Mutating a nanobody against an SRPBCC family protein

The nanobody covered a largely helical patch on an SRPBCC family protein from Actinomycetota, where hydrophobic side chains lay among charged ones and loops formed the rim. All structures and outcomes described here were computed, and none was tested experimentally.

Target sequence: MAGGAVDFAVPAEAAYDFLVDPTQRPRWQSSLRAVELRDGWEPGDPVEAGLRWVDVTWPGLRPRMTLTRAERPGLWAESGEWGAFSADLTLTFTPRAAGCRVLADFEVRAAGRWSPLGRVATVAGVRPVLADLRRAARILGAA

Starting nanobody sequence: EVQLVESGGGLVQAGGSLRLSCVASGITLSKNNMAWYRQPPGNERDWVATIHATFTSYADSVKGRFTVSRDNAKNTLYLQMNSLEPEDTATYYCWDNHQEIWGQGTLVTVSS

Predicted complex (target, then binder):
Amino acid sequence: MAGGAVDFAVPAEAAYDFLVDPTQRPRWQSSLRAVELRDGWEPGDPVEAGLRWVDVTWPGLRPRMTLTRAERPGLWAESGEWGAFSADLTLTFTPRAAGCRVLADFEVRAAGRWSPLGRVATVAGVRPVLADLRRAARILGAA
Amino acid sequence: EVQLVESGGGLVQAGGSLRLSCVASGITLSKNNMAWYRQPPGNERDWVATIHATFTSYADSVKGRFTVSRDNAKNTLYLQMNSLEPEDTATYYCWDNHQEIWGQGTLVTVSS
């Protein structure tokens, strides 16, 4: 498990709604070119656990994504799978007087003999994950 | 000089509608970082809605009844308020997150 916190200058509800929406992901996740929606979900529909989509990365990798928890506005979690790799991201939202603090918990795992690469990817992913969250905070707020 | 000026408030019966406007001067209204807040009598300011580009978000208490929108040609932010309830009585403020400035407010009173 690895992670960190980022302050947002908007209420937890606004931060949650932005970050959980798969159609907004390419705006703040620098590795993503696009997302491909599944199961007929459209922007404006409720975002609930079990929602699936595919992230489309700039190199062309296509992890399958699932929203695993959706407890607005305090917590959401997702899992992604690509080949022998899986990843989990949990965001926890704590209200503050002038916004909220978003805590990220992140882990990458790899199957079998690839297991050490999962641990390396977890450590190496901390900075990019936090950088993406700071980008979201800039989009939504004055920071 | 940068200013936000709200208008459109007034007295309305429960179940009625109002449209609030926030006109920006001295800046080009940002597509990404505008919000509405409200301050009920004797209470703190509460967030109502946020708009940026294609994204909108609402407080639970107003979702489905209020709609935030923006007309960049008129440099104006709107809040359409439908199905108003007495609990919606407040002074409504426009907020620009980039400039970190508030408007002067417009009073909405909802009578039952």
């Amino acid at each position: 498990m690895a992670g960190g916190a980022v302050d947002f200058a908007v209420p937890a509800e606004a931060a949650y709604d932005f970050l959980v929406d798969p159609t907004q992901r390419p705006r703040w996740q620098s590795s993503l070119r696009a997302v491909e929606l599944r199961d007929g979900w459209e922007p404006g529909d409720p975002v609930e656990a079990g929602l699936r989509w595919v992230d489309v990365t700039w190199p062309g990798l296509r992890p399958r994504m699932t929203l695993t928890r959706a407890e607005r506005p305090g917590l959401w979690a997702e899992s992604g799978e690509w080949g022998a790799f899986s990843a989990d991201l949990t965001l926890t939202f704590t209200p503050r007087a002038a916004g909220c603090r978003v805590l990220a918990d992140f882990e990458v795992r790899a199957a079998g003999r690839w297991s050490p690469l999962g641990r390396v990817a977890t450590v190496a992913g901390v900075r990019p994950v936090l950088a993406d969250l700071r980008r979201a905070a800039r989009i939504l707020g004055a920071a | 000089e940068v200013q936000l000026v709200e208008s459109g408030g007034g007295l309305v019966q429960a179940g009625g509608s109002l449209r609030l406007s926030c006109v920006a001067s001295g800046i080009t209204l940002s597509k990404n970082n505008m919000a509405w807040y409200r301050q009920p009598p004797g209470n703190e300011r509460d967030w109502v809605a946020t708009i940026h580009a294609t994204f909108t978000s609402y407080a639970d208490s107003v979702k489905g009844r209020f709609t935030v929108s923006r007309d960049n040609a008129k440099n104006t932010l709107y809040l359409q308020m439908n199905s108003l309830e007495p609990e919606d009585t407040a002074t409504y403020y426009c907020w620009d997150n980039h400039q970190e400035i508030w408007g002067q407010g417009t009073l909405v009173t909802v009578s039952s």

Residues are numbered sequentially along each chain, without an antibody numbering scheme. In the binder's CDR2, F55 lay against the target's D17, F18, Q24 and L140, while H52, S57 and Y58 hydrogen-bonded to the target's R27, D17 and R72, respectively. In the framework, W47 rested on the target's P11, E13 and A14, and D60 formed a salt bridge with its R72. CDR3 reached the target's C-terminal end. Each variant was made from, and compared with, the best design at that point, called the parent sequence.

Together, N33V, N97V and H98N were a large predicted loss for binding. In the parent, N97 of CDR3 hydrogen-bonded to the backbone of the target's L140, while N33 of CDR1 and H98 only grazed that region. Valine cannot make this side-chain bond, but the variant had no reliable placement on the target, and no single mutation could be blamed.

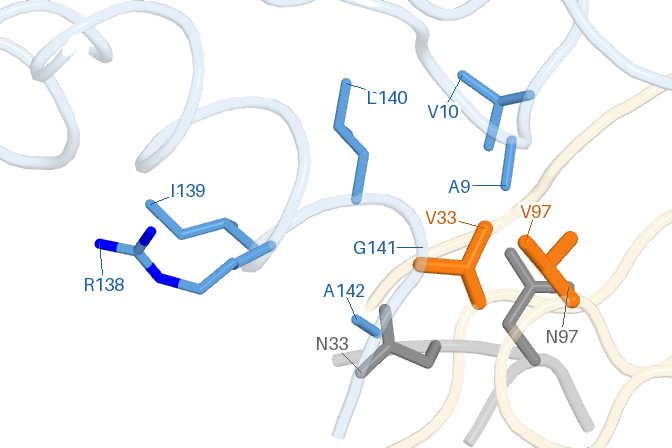
N97V and N33V near the target's I139, L140 and G141, with old side chains in gray, new ones in orange and target residues in blue. In every panel, a dashed line is a polar contact in that particular model; the discussion ignores those that don't recur across predictions.

For this binder, T54G greatly hindered predicted binding. T54 in CDR2 only brushed the target's Q24, yet no dependable complex emerged without it. Glycine may have loosened the loop carrying F55.

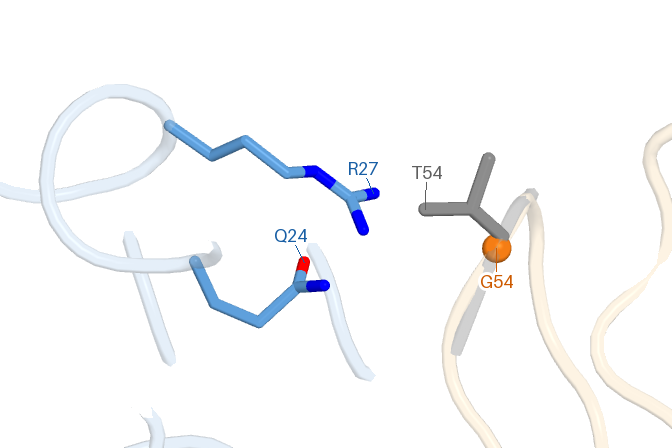
T54G beside the target's Q24 and R27.

After N33D, T50A and S57P, the binder was predicted to bind far more loosely, and its position became uncertain. Proline removed the hydroxyl that S57 offered to the target's D17, aspartate put a charge near its hydrophobic I139 and L140, and alanine shortened a residue beside its A14. Any of these could have contributed.

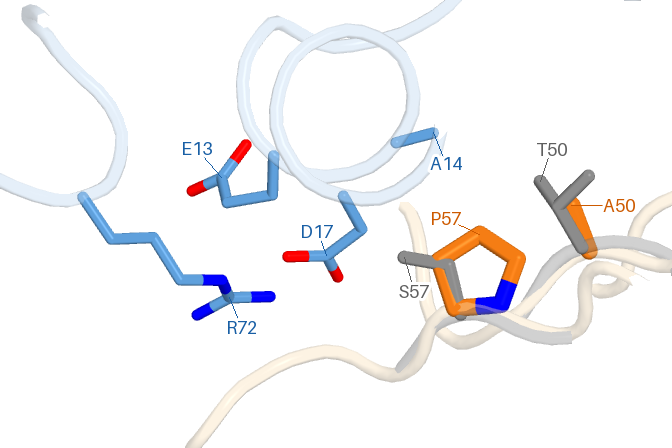
S57P and T50A, overlaid on the parent's pose, near the target's E13, A14 and D17.

By the model's reckoning, the variant with N33V, H52F and H98S was a weaker binder than the parent. V33 settled against the target's L140, and F52 exchanged the hydrogen bond to the target's R27 for packing against F18, R27 and I139. S98 made no lasting contact. Extra hydrophobic contact was thus not sufficient.

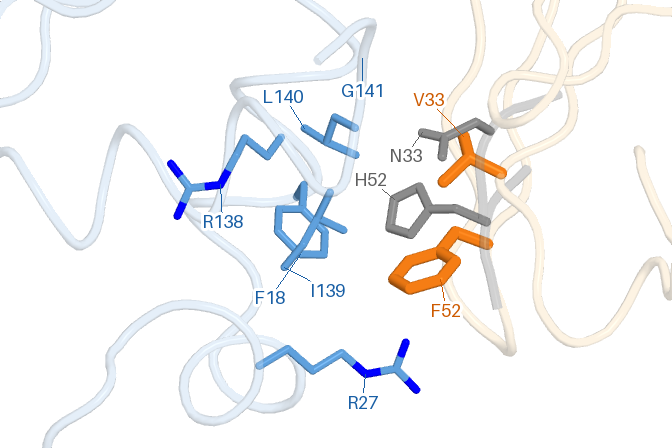
H52F and N33V among the target's F18, R27, I139 and L140.

N33H was expected to weaken binding severely. The asparagine lay at the edge of the target's I139, L140 and G141, and with histidine the binder could not be placed reliably. There may have been too little room for a ring.

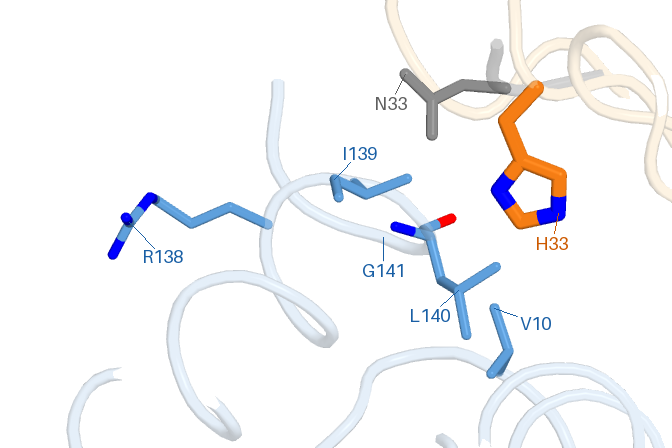
N33H facing the target's I139, L140 and G141.

E100N amounted to a large loss in predicted binding. E100 in CDR3 had rested against the target's A142, and the variant yielded no trustworthy complex. The shorter side chain may have lacked reach, although so modest a contact hardly explained the effect.

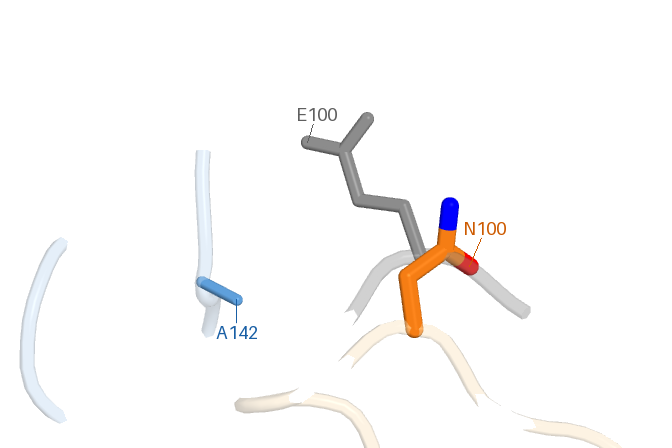
E100N next to the target's A142.

In combination, T54V, Y58N and H98N greatly hindered modelled binding. The binding mode became uncertain, although T54 and H98 had made only glancing contacts and Y58's bond to the target's R72 was a backbone one. The contacts did not reveal the cause.

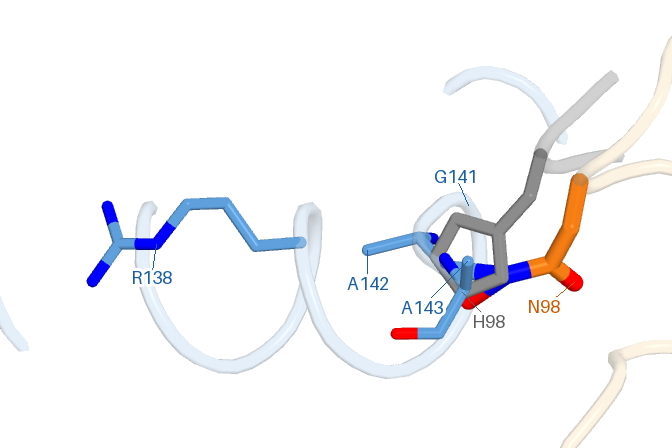
H98N near the target's R138, G141 and A142.

After H52L, A53D and H98N, the binder was predicted to bind far more tightly. L52 gave up histidine's hydrogen bond to the target's R27 and packed against its I139 and L140. D53 brought a negative charge near that arginine, though it scarcely touched it, and N98 stayed peripheral. Leucine plausibly suited the hydrophobic patch better than either ring tried there, but no mutation was isolated. All three were carried forward as the new parent sequence.

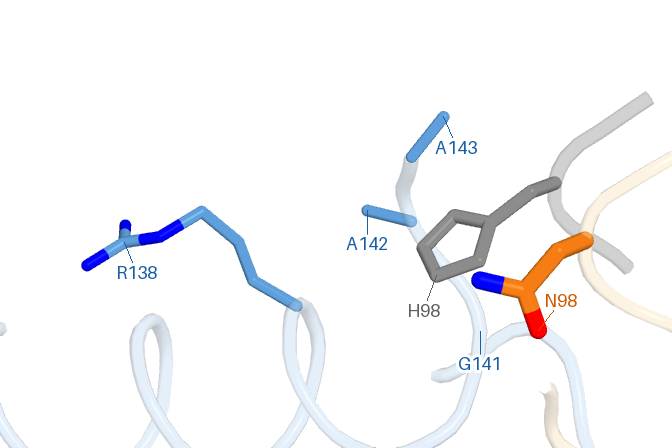
H98N alongside the target's G141, A142 and A143.

The model rated the variant with N33Y, F55K and N97Y a far weaker binder than this parent, and found no convincing placement for it. N33 had by then packed on the target's L140 and bonded to its backbone, with N97 close by. Tyrosines may have crowded that corner, while lysine replaced the ring covering the target's F18 with a charged chain.

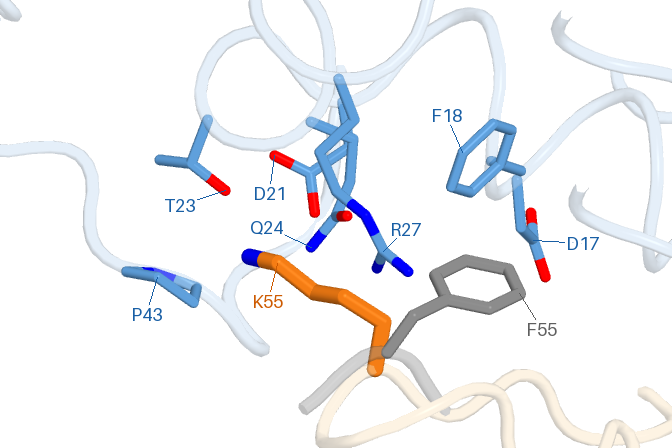
F55K, overlaid on the parent's pose, among the target's D17, F18 and Q24.

F55I was expected to weaken binding. Of the target's D17, F18, Q24 and L140, all contacted by phenylalanine, isoleucine retained only F18. The binder's L52 also shifted from the target's I139 and L140 to F18, and a new salt bridge from D53 to the target's R27 did not compensate. A broad ring apparently filled this site better than a branched chain.

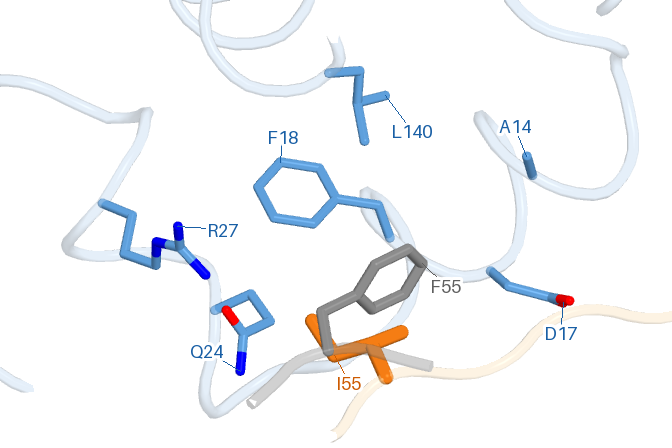
F55I near the target's D17, F18, Q24 and L140.

E100K was a predicted gain for binding. In this parent E100 had no steady partner, whereas lysine hydrogen-bonded to the backbone of the target's G141. Its long side chain can donate a bond to a carbonyl, as glutamate normally cannot, which may explain the gain. K100 joined the parent sequence.

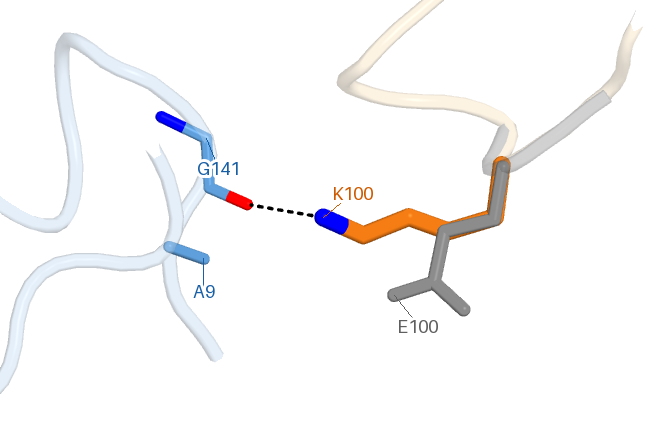
E100K near the target's A9 and G141.

For this binder, N97V was about neutral in predicted binding. Valine lost asparagine's hydrogen bonds to the backbone of the target's A9 and L140, and K100's bond to the target's G141 also disappeared. These bonds therefore seemed dispensable, casting doubt on the explanation for E100K. The parent kept N97.

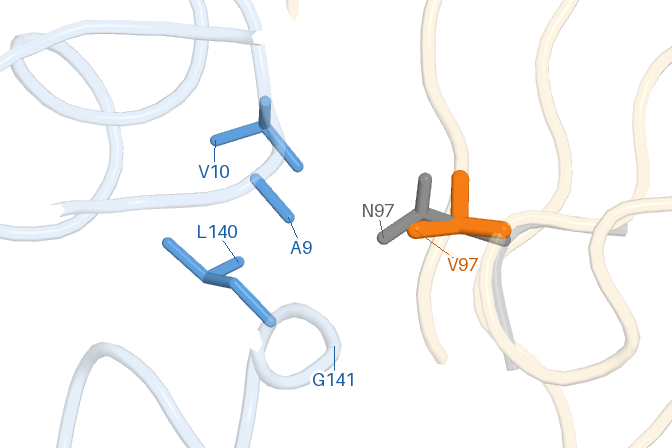
N97V beside the target's A9, V10, L140 and G141.

After F55Q, the binder was predicted to bind more loosely. Glutamine still met the target's F18 and Q24 but not D17, and the binder's L52 lost its packing on the target's L140. As with isoleucine, removing the ring appeared to unsettle a neighbouring contact too.

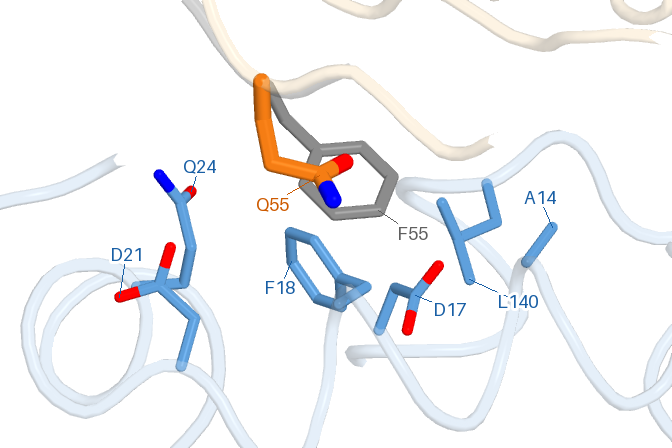
F55Q among the target's D17, F18 and Q24.

In the model, the Y58K variant was about as good a binder as the parent. The backbone hydrogen bond to the target's R72 persisted, suggesting that the tyrosine ring contributed little. The mutation was not retained.

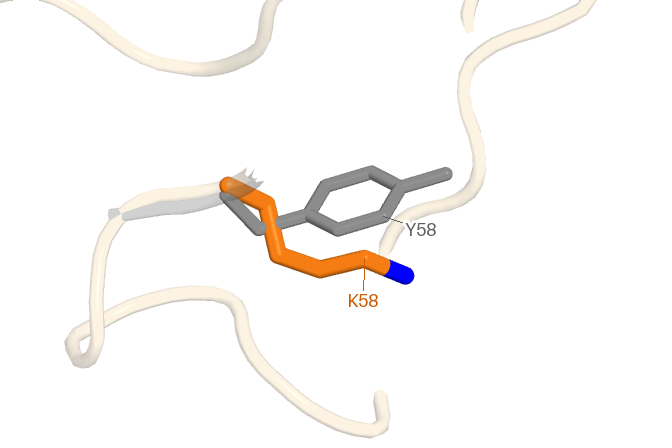
Y58K, with no target residue close enough to be drawn.

N33V was expected to improve binding. Valine lost asparagine's bond to the backbone of the target's L140 but still packed against that residue. Elsewhere, the binder's D53 gained a salt bridge with the target's R27, and L52 lost contact with L140. A compact nonpolar side chain probably suited this spot, so the earlier losses involving N33V may have reflected its companion mutations or the different parent. V33 was carried forward.

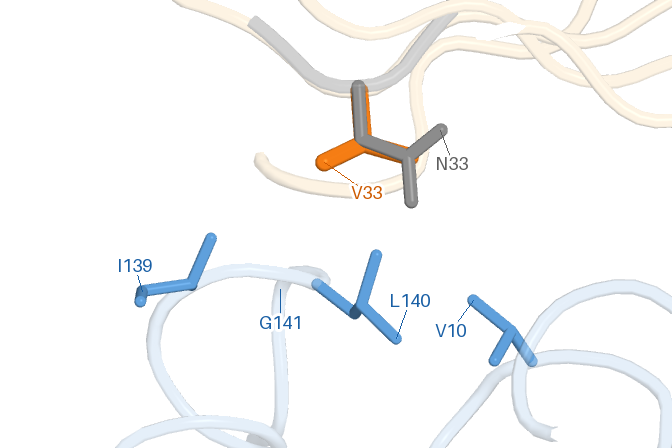
N33V against the target's I139, L140 and G141.

T50P was a large predicted loss for binding. T50 only skimmed the target's A14, but with proline no reliable complex was found. Proline lacks a backbone amide hydrogen and may have distorted the strand leading into CDR2.

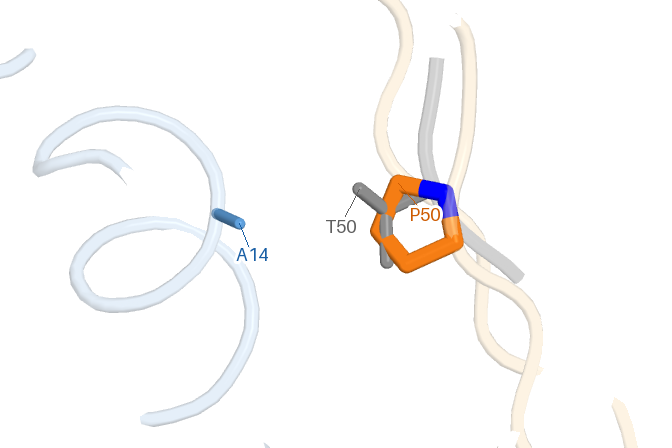
T50P near the target's A14.

Together, D53E, S57P and Y58E greatly hindered predicted binding. E53 kept the salt bridge to the target's R27, and E58 the backbone bond to its R72. P57 still packed on the target's A14 and D17 but lost the hydrogen bond to D17. That loss, or strain from proline, was a plausible cause, although S57P was never tried alone.

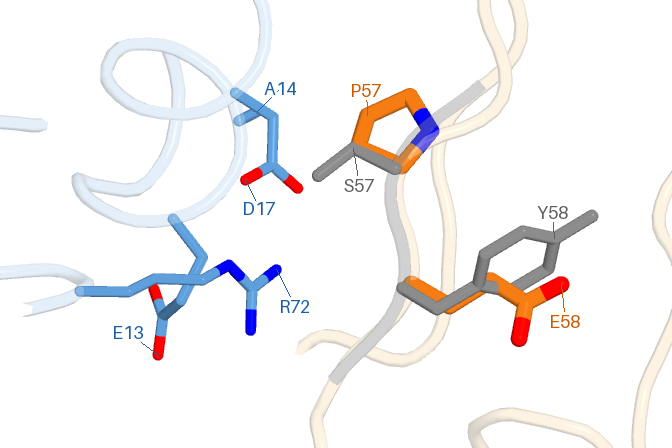
S57P and Y58E near the target's A14, D17 and R72.

The best design overall carried N33V, H52L, A53D, H98N and E100K. It was predicted to bind far better than the starting nanobody, with a confidently modelled interface.

Final nanobody sequence: EVQLVESGGGLVQAGGSLRLSCVASGITLSKNVMAWYRQPPGNERDWVATILDTFTSYADSVKGRFTVSRDNAKNTLYLQMNSLEPEDTATYYCWDNNQKIWGQGTLVTVSS

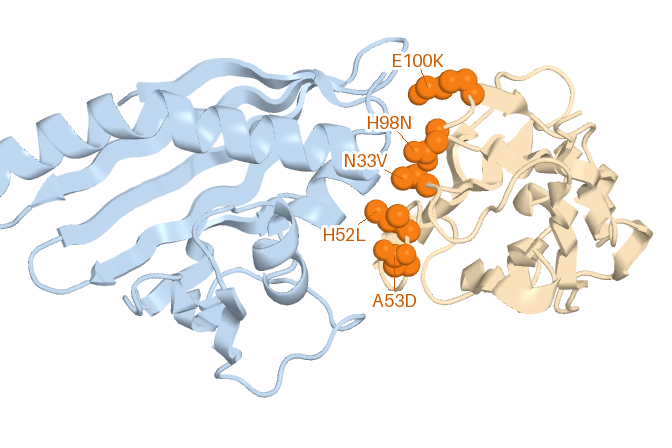
The final complex, with the target in pale blue, the binder in pale orange and the mutated side chains as orange spheres.

The predictions favored a binder that covered the target's F18, I139 and L140 with well-fitted hydrophobic side chains: an aromatic ring at position 55, a compact valine at 33 and, less certainly, leucine at 52. Around this core, the binder's D53 and D60 paired with the target's R27 and R72, and S57 bonded to its D17. W47 also packed on the target in both the starting and final interfaces, though neither it nor D60 was varied. Lysine was preferred at 100, although its hydrogen bond did not persist in the final model, and positions 58 and 97 each tolerated a substitution. The predictions argued against losing the ring at 55, or placing a ring at 33, asparagine at 100, glycine at 54, or proline at 50 and probably 57. Even residues that scarcely met the target were not always free to change.